The target is a pyridoxamine 5'-phosphate oxidase N-terminal domain-containing protein.

Target sequence: MIRKGGTLLDACEVITVASVDGKGYPRPVPVVKLAAEGCGQIWFATGAGSRKTAQFRANPKAGVSFFAGQDSVVLTGFIEEVPDPARRAFWQDWMLEHFPLGADDPEYCLLKFTAQCGTFWIGGEFVTYDL

Starting binder sequence: SEAKKQALIKLAKDFLKKAKGISPTIRRKVQATIKRAEAGKLTAQLTYNNFKRALKYAGRVHADDKKLTKIAEKYLKKAMKVMGIEKDDNDGIV

Co-folded model of the target and the binder:
């Protein structure tokens, strides 16, 4: 089931990432996935000054969900900021429309989600794993 | 729209004239935004998003300079008015 979840994620360009706000509410927002290692680690870029970045800096607990048709995956885990030089390796030129100074743009922030638990609903099967 | 994009470009150029003493990095961010918008590489929304990020970054870099911080806040409000936005939404798809 975990392998099928990774295949589903590979087909998803946009995923939902949830941060926890100062009042404890989950705040789910769509983000463009830059890379993934199976379902266990997911990378995405955002602005250093964004609300999601501020919230993850205050509370690294995170949720991720993605789907196609009736198939879906829900992950819980944590977020960490990726430092240089690894951050620069994830730069993609399409991101110039968001970060006009390229990989050197001080607003370009790379976040890595690490999954700790996953619930998979794929091919009519429904399973939860510790990851 | 093209009209909103041209208004944002004018605001960004005016900001560069008004914000003397702004860090070179912030100046380059705003100049790059203008250049890409003029070249047709940005929508009005993306032009706004990039200008907004530069202005908020300026507020953080120059937090101890009330004059520069107030200029950055003033131009953010002007840009929001061009877009018809009452509250700033910081969370886009990136």
């Amino acid at each position: 089931m975990i392998r099928k979840g990774g295949t589903l994620l590979d087909a998803c360009e946009v995923i939902t990432v949830a941060s926890v706000d100062g009042k404890g509410y989950p705040r789910p927002v769509p983000v463009v996935k830059l890379a993934a290692e199976g379902c266990g680690q997911i990378w995405f870029a955002t602005g250093a000054g964004s609300r999601k970045t501020a919230q993850f800096r205050a509370n690294p607990k995170a949720g991720v969900s993605f789907f196609a048709g009736q198939d879906s995956v829900v992950l819980t885990g944590f977020i960490e900021e990726v430092p240089d030089p690894a951050r620069r390796a994830f730069w993609q030129d399409w991101m110039l429309e968001h970060f006009p100074l390229g990989a050197d743009d001080p607003e370009y922030c790379l976040l890595k989600f690490t999954a700790q638990c996953g619930t998979f609903w794929i091919g009519g099967e429904f399973v939860t794993y510790d990851l | 729209s093209e009209a909103k994009k041209q208004a944002l470009i004018k605001l960004a150029k005016d900001f560069l004239k008004k914000a003397k003493g702004i860090s070179p990095t912030i100046r380059r961010k705003v100049q790059a935004t203008i250049k890409r918008a003029e070249a047709g590489k940005l929508t009005a929304q993306l032009t706004y998003n990039n200008f907004k990020r530069a202005l908020k970054y300026a507020g953080r870099v120059h937090a101890d300079d009330k004059k520069l911080t107030k200029i950055a806040e003033k131009y953010l409000k002007k840009a929001m008015k061009v877009m018809g936005i009452e509250k700033d939404d910081n969370d886009g798809i990136v």

Nothing was measured at the bench; every structure and every effect on binding was predicted by a model.

## Candidate 1: D91N

The replacement D91N greatly reduced predicted binding. In the starting binder, the loop residue Asp91 formed salt bridges with target Arg27 and Lys52 and hydrogen bonds to the backbone of target Arg51 and Lys52. Asparagine has nearly the same shape but no charge, and the model could not place this variant reliably, suggesting that the charge mattered. The starting design remained the running best.

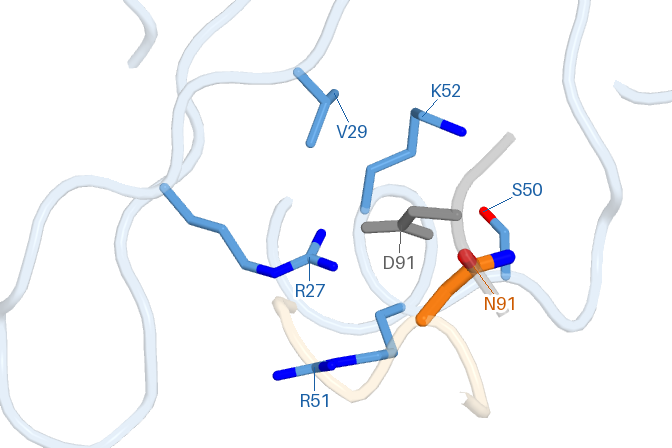
D91N laid onto the earlier pose, with the old side chain in gray, the new one in orange, and target residues including Arg27, Arg51 and Lys52 in blue. Throughout, dashed lines are the polar contacts of just the one model drawn; the text goes by what most predictions agree on, which may be fewer bonds.

## Candidate 2: D91A

D91A also came out far behind in the prediction. Alanine's methyl group can neither pair with target Arg27 and Lys52 nor accept hydrogen bonds, which probably explains why no dependable complex emerged.

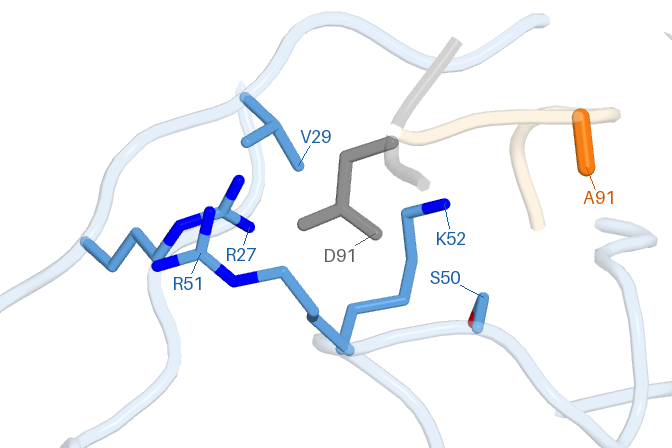
D91A laid onto the earlier pose, beside target Arg27, Arg51 and Lys52.

## Candidate 3: R36P

With R36P, computed binding went down sharply. Arg36, in the binder's second helix, had rested against target Leu96, whereas the variant's placement was uncertain. Proline lacks both arginine's reach and the backbone NH that a helix uses for hydrogen bonding, and either loss could have contributed.

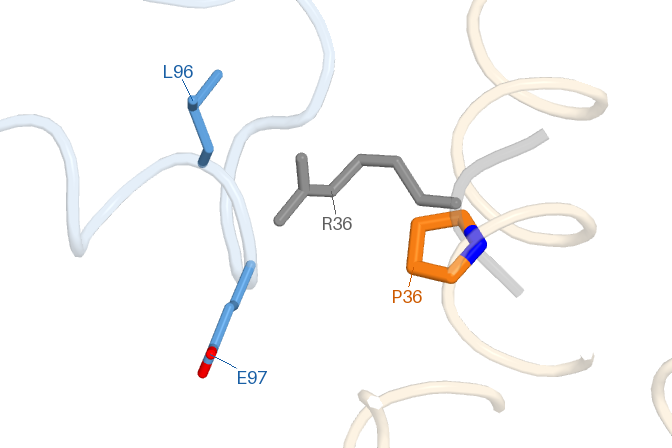
R36P beside target Leu96 and Glu97.

## Candidate 4: R53L

The R53L candidate was much less likely to bind, by the model. From the binder's third helix, Arg53 had donated a hydrogen bond to the backbone of target His98 and lain against target Glu107. Leucine's shorter, nonpolar side chain cannot make that bond, a plausible reason why the binder found no settled position.

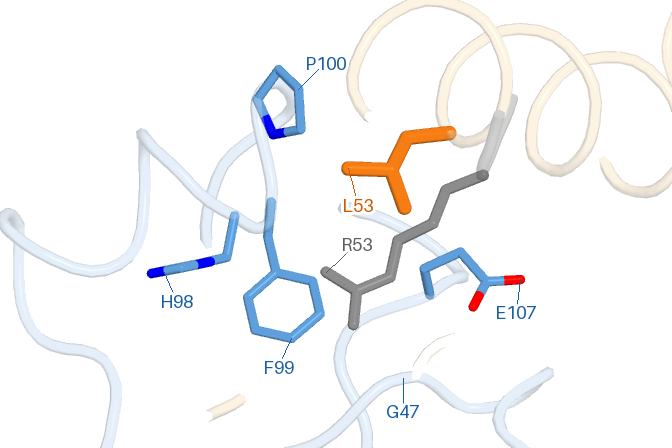
R53L near target His98, Phe99 and Glu107.

## Candidate 5: R53M

R53M was plainly inferior to the running best by the score, and its pose was also unreliable. Flexible, unbranched methionine may have imitated the stem of binder Arg53 better than leucine did. It still offered no donor for the backbone of target His98 and no positive charge near target Glu107.

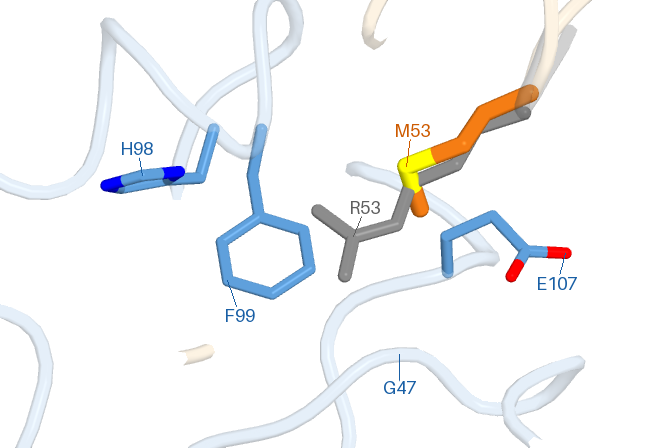
R53M with target Gly47, His98, Phe99 and Glu107.

## Candidate 6: R36K

Predicted binding fell steeply with R36K. Lysine kept the positive charge and generally suits a helix, yet the model no longer positioned the binder with confidence. Arginine's length or flat guanidinium group may have mattered, although its contact with target Leu96 did not explain so large a loss.

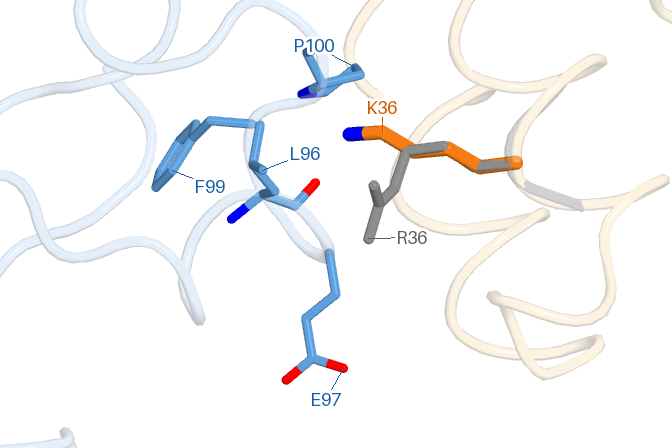
R36K laid onto the earlier pose, near target Leu96, Glu97 and Pro100.

## Candidate 7: V94N

V94N left predicted binding essentially unchanged. Val94, the binder's last residue, had nestled against the target's aromatic Trp94, His98 and Phe99. Asparagine instead touched target Val32 and hydrogen-bonded to target His98. Elsewhere, binder Lys29 lost contact with target Pro106, and binder Ile93 lost its backbone hydrogen bond with target Val32. Gains and losses apparently balanced, and the replacement was not kept.

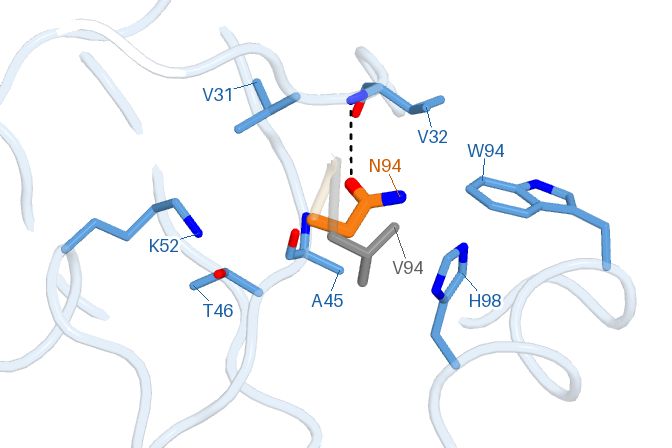
V94N among target Val32, Trp94 and His98.

## Candidate 8: L42M

The prediction put L42M far behind the running best. Leu42, in a binder loop, had leaned on target Glu97, and the methionine variant gave no trustworthy pose. Both side chains are hydrophobic, so leucine's branched shape may have been important, but the contacts left the cause unclear.

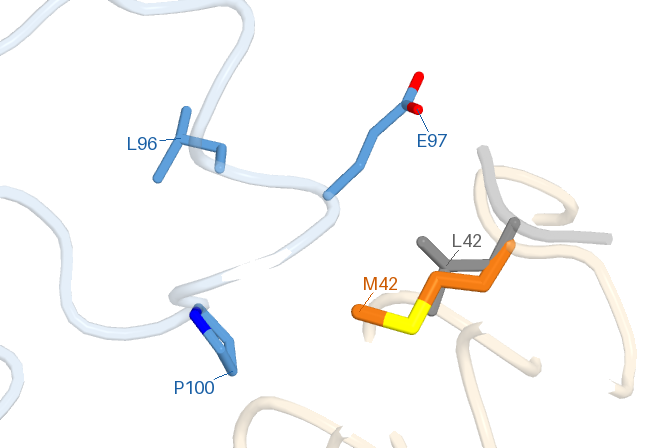
L42M near target Leu96, Glu97 and Pro100.

## Candidate 9: I93V

Computed binding went down with I93V. In the binder's terminal loop, Ile93 had touched target Val14, Val31 and Val32 and shared a backbone hydrogen bond with that same Val32. Valine is only one carbon smaller, but the variant could not be docked with certainty. The trimming perhaps weakened the nonpolar contact while offering nothing in return.

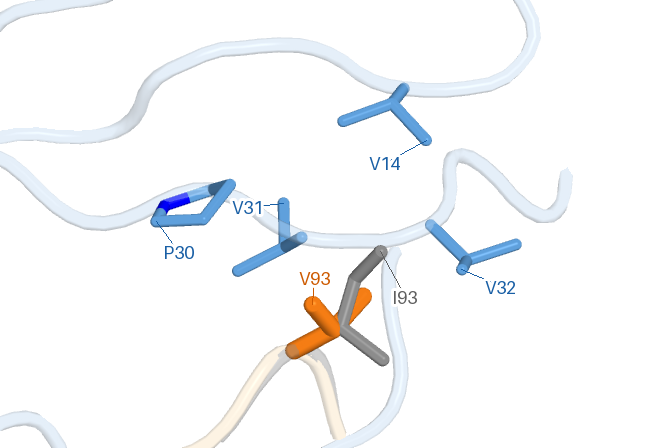
I93V beside target Val14, Val31 and Val32.

## Candidate 10: V94E

V94E made the design much less likely to bind, by the model, and left its placement in doubt. Binder Val94 had faced target Trp94, His98 and Phe99. A charged side chain is costly to remove from water, and this largely aromatic patch probably gave glutamate little compensation.

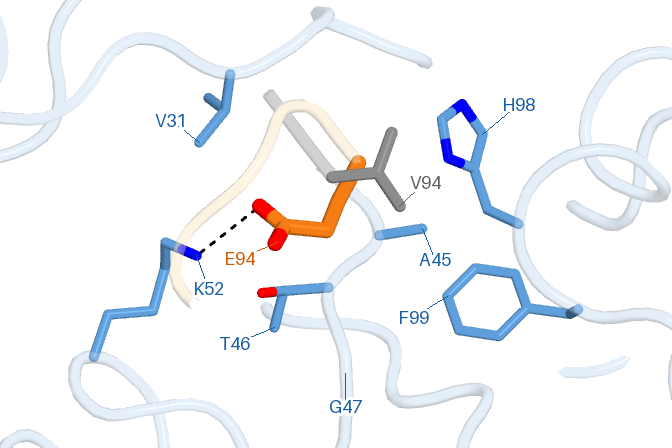
V94E near target Lys52, His98 and Phe99.

## Candidate 11: V94S

By the score, V94S was far inferior to the running best, and it yielded no convincing complex. Polarity alone was an unlikely cause, since asparagine had been tolerated at this binder position. Serine may have been too small to reproduce either valine's contact with the target's aromatic rings or asparagine's hydrogen bond to target His98.

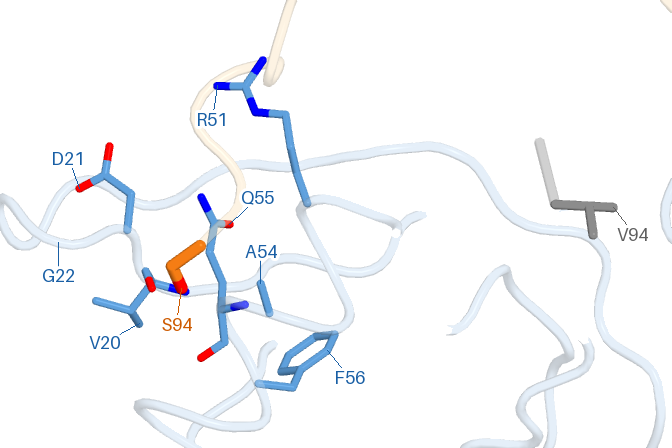
V94S laid onto the earlier pose, with target Val20, Asp21, Arg51 and Phe56.

## Candidate 12: K29W

A large drop in computed binding followed K29W. Lys29, in the binder's second helix, had lain along target Leu101 and Pro106 and formed a salt bridge with target Asp105. The variant had no well-defined pose, possibly because a broad, rigid indole could not fit where a slender chain had.

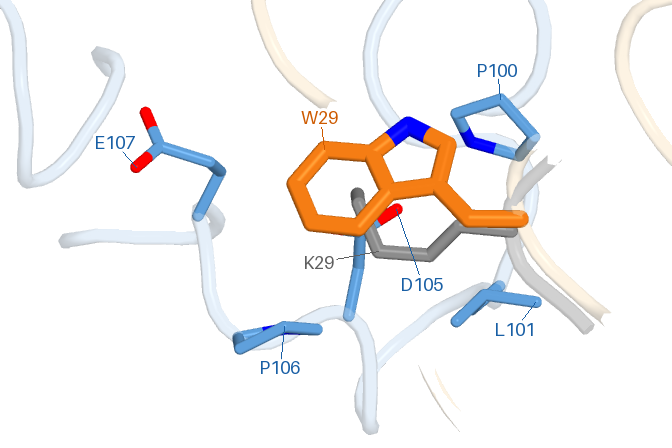
K29W beside target Leu101, Asp105 and Pro106.

## Candidate 13: R60A

R60A strongly reduced predicted binding. Arg60, in the binder's third helix, had formed a salt bridge with target Glu107. Alanine removed that pairing, and the model became unsure where the binder sat, suggesting that the bridge helped anchor the helix. The starting design was still the running best.

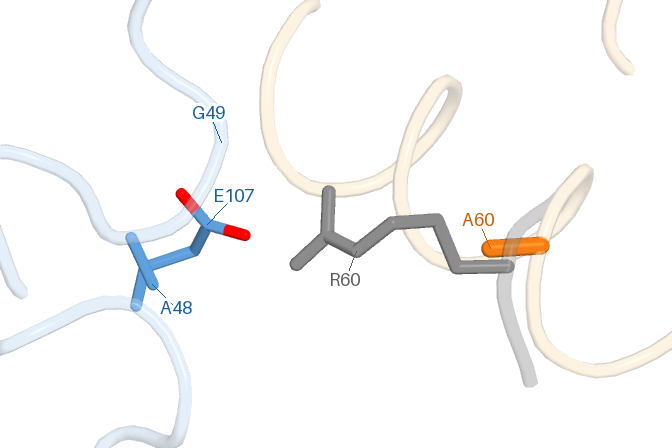
R60A near target Ala48, Gly49 and Glu107.

## Candidate 14: I93P

I93P came out far ahead in the prediction. Proline gave up isoleucine's side-chain contacts with target Val14, Val31 and Val32 but preserved the backbone hydrogen bond with Val32. Binder Gly92 gained a backbone hydrogen bond to target Lys52, binder Val94 reached target Val32, and binder Tyr57 met target Glu107. Binder Asp91, however, lost its bond to the backbone of target Arg51.

Because proline's ring restricts the backbone, it may have held the terminal loop in a shape that suited the target, a benefit that valine could not supply. This candidate became the running best.

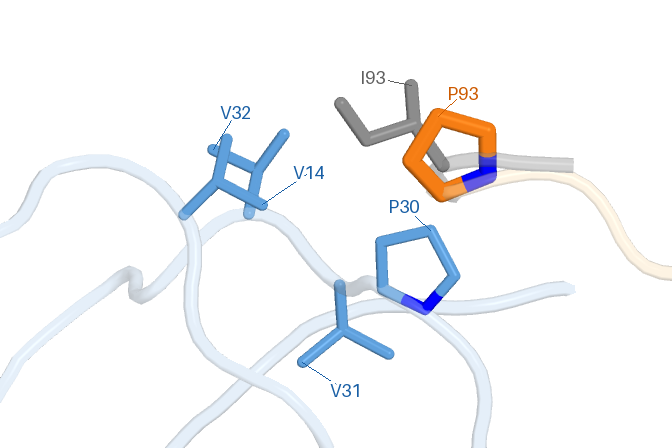
I93P beside target Val14, Pro30, Val31 and Val32.

## Candidate 15: K29M

Adding K29M to the I93P design improved predicted binding. Methionine kept lysine's contacts with target Leu101 and Pro106 while giving up the salt bridge with target Asp105. Taken with the tryptophan result, this suggested that a flexible fit to the nonpolar surface mattered more than charge. The running best now carried both I93P and K29M.

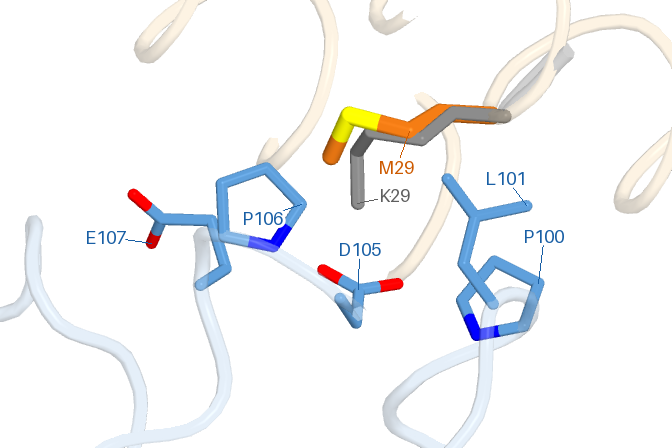
K29M beside target Leu101, Asp105 and Pro106.

## Candidate 16: N90S

Computed binding held about level with N90S. In the running best, the binder's loop residue Asn90 hydrogen-bonded to the backbone of target Gly49 and touched target Ser50. Serine made no lasting contact, so those interactions seemed to contribute little. The replacement was not carried forward.

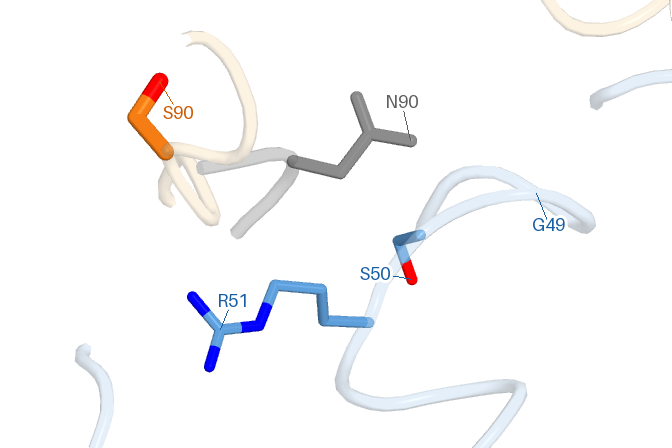
N90S near target Gly49, Ser50 and Arg51.

## Candidate 17: N90T

N90T likewise roughly tied with the running best in the prediction and was not kept. Threonine only grazed target Gly49, Ser50 and Arg51, without asparagine's hydrogen bond. Water can often substitute for such a bond, which may explain the tolerance of both replacements.

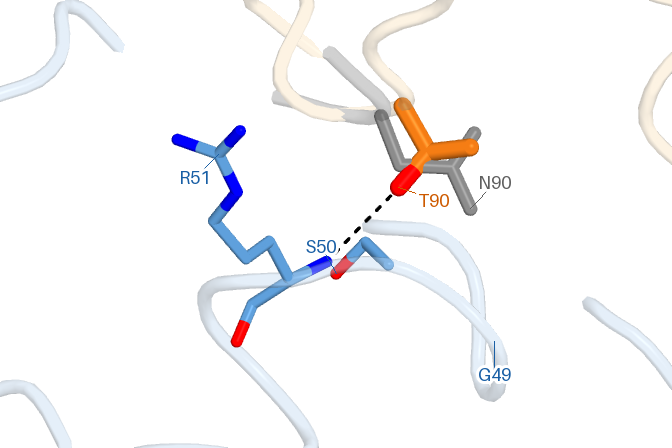
N90T near target Gly49, Ser50 and Arg51.

## Candidate 18: D91Y

With D91Y, predicted binding was reduced, and the running best stood. Binder Asp91 had contacted target Arg27, Val29, Arg51 and Lys52, with salt bridges to Arg27 and Lys52, whereas tyrosine held no persistent contact. Binder Pro93 gained contacts with target Val32 and His98, but binder Gly92 lost its bond to target Lys52 and binder Val94 parted from target Val32. As with asparagine and alanine, the missing negative charge was a likely cause.

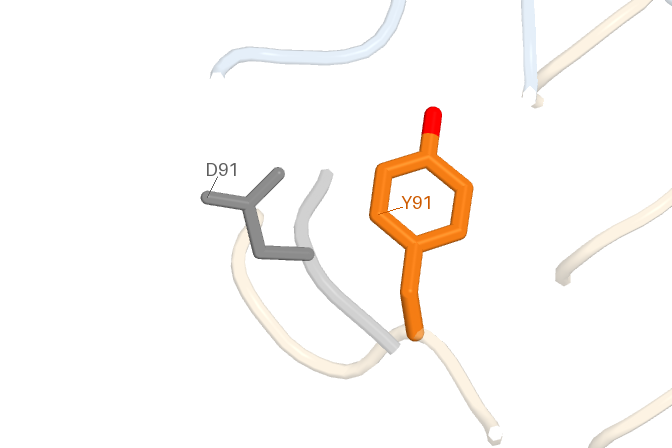
D91Y with the old binder laid onto the new pose and no target residue close enough to be drawn.

## Candidate 19: D89E

The D89E candidate was about as likely to bind as the running best, by the model. The binder's loop residue Asp89 had rested against target Arg51 and formed a salt bridge with it. Glutamate kept both interactions and added backbone hydrogen bonds with target Arg27 and Arg51. Either acid apparently served, and the replacement was not adopted.

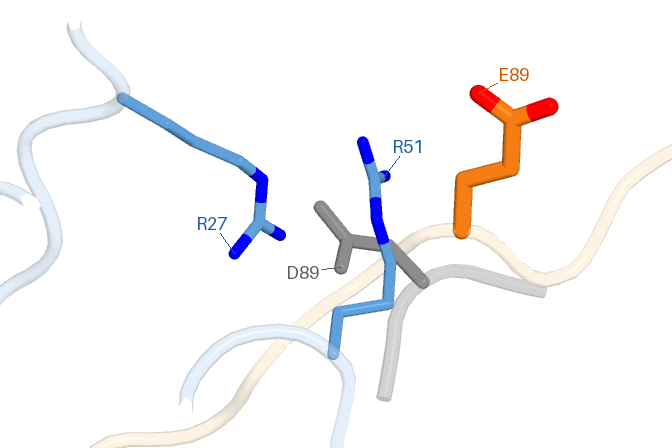
D89E beside target Arg27 and Arg51.

## The final design

The best design overall carried I93P and K29M. It came out far ahead of the start in the prediction, with a confidently modelled interface.

Final binder sequence: SEAKKQALIKLAKDFLKKAKGISPTIRRMVQATIKRAEAGKLTAQLTYNNFKRALKYAGRVHADDKKLTKIAEKYLKKAMKVMGIEKDDNDGPV

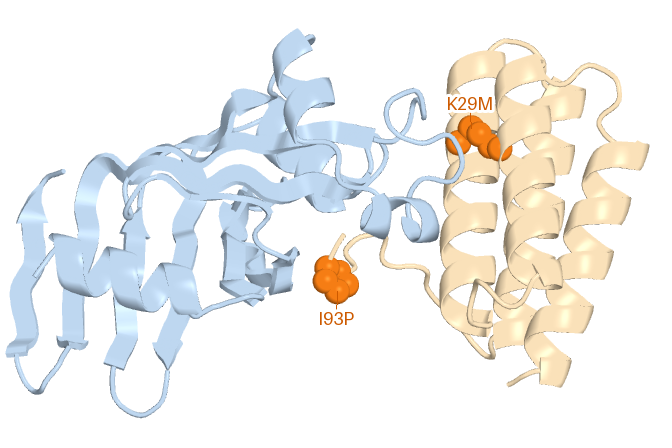
The whole final complex, with the target in pale blue, the binder in pale orange and the side chains that differ from the start as orange spheres.

Against the target's stretch from Leu96 to Glu107, the predictions favored arginine at binder positions 36, 53 and 60, where it met target Leu96, the His98 backbone and Glu107, respectively. They also favored leucine at binder position 42 and a flexible, nonpolar methionine at position 29, facing target Leu101 and Pro106. Binder Thr25, Arg28, Ala32, Leu46, Asn50 and Tyr57 completed this surface but were not varied. Tryptophan at position 29 and every tested replacement of the three arginines fared poorly, and even the conservative R36K and L42M were costly.

In the binder's terminal loop, the predictions favored aspartate at position 91 for target Arg27 and Lys52, proline at 93 alongside target Val31 and Val32, and valine or asparagine at 94 near target His98. Binder position 89 accepted either acid, and position 90 accepted the small polar residues tried. The choices to avoid in this loop, by the model, were an uncharged residue at 91, valine at 93, and glutamate or serine at 94.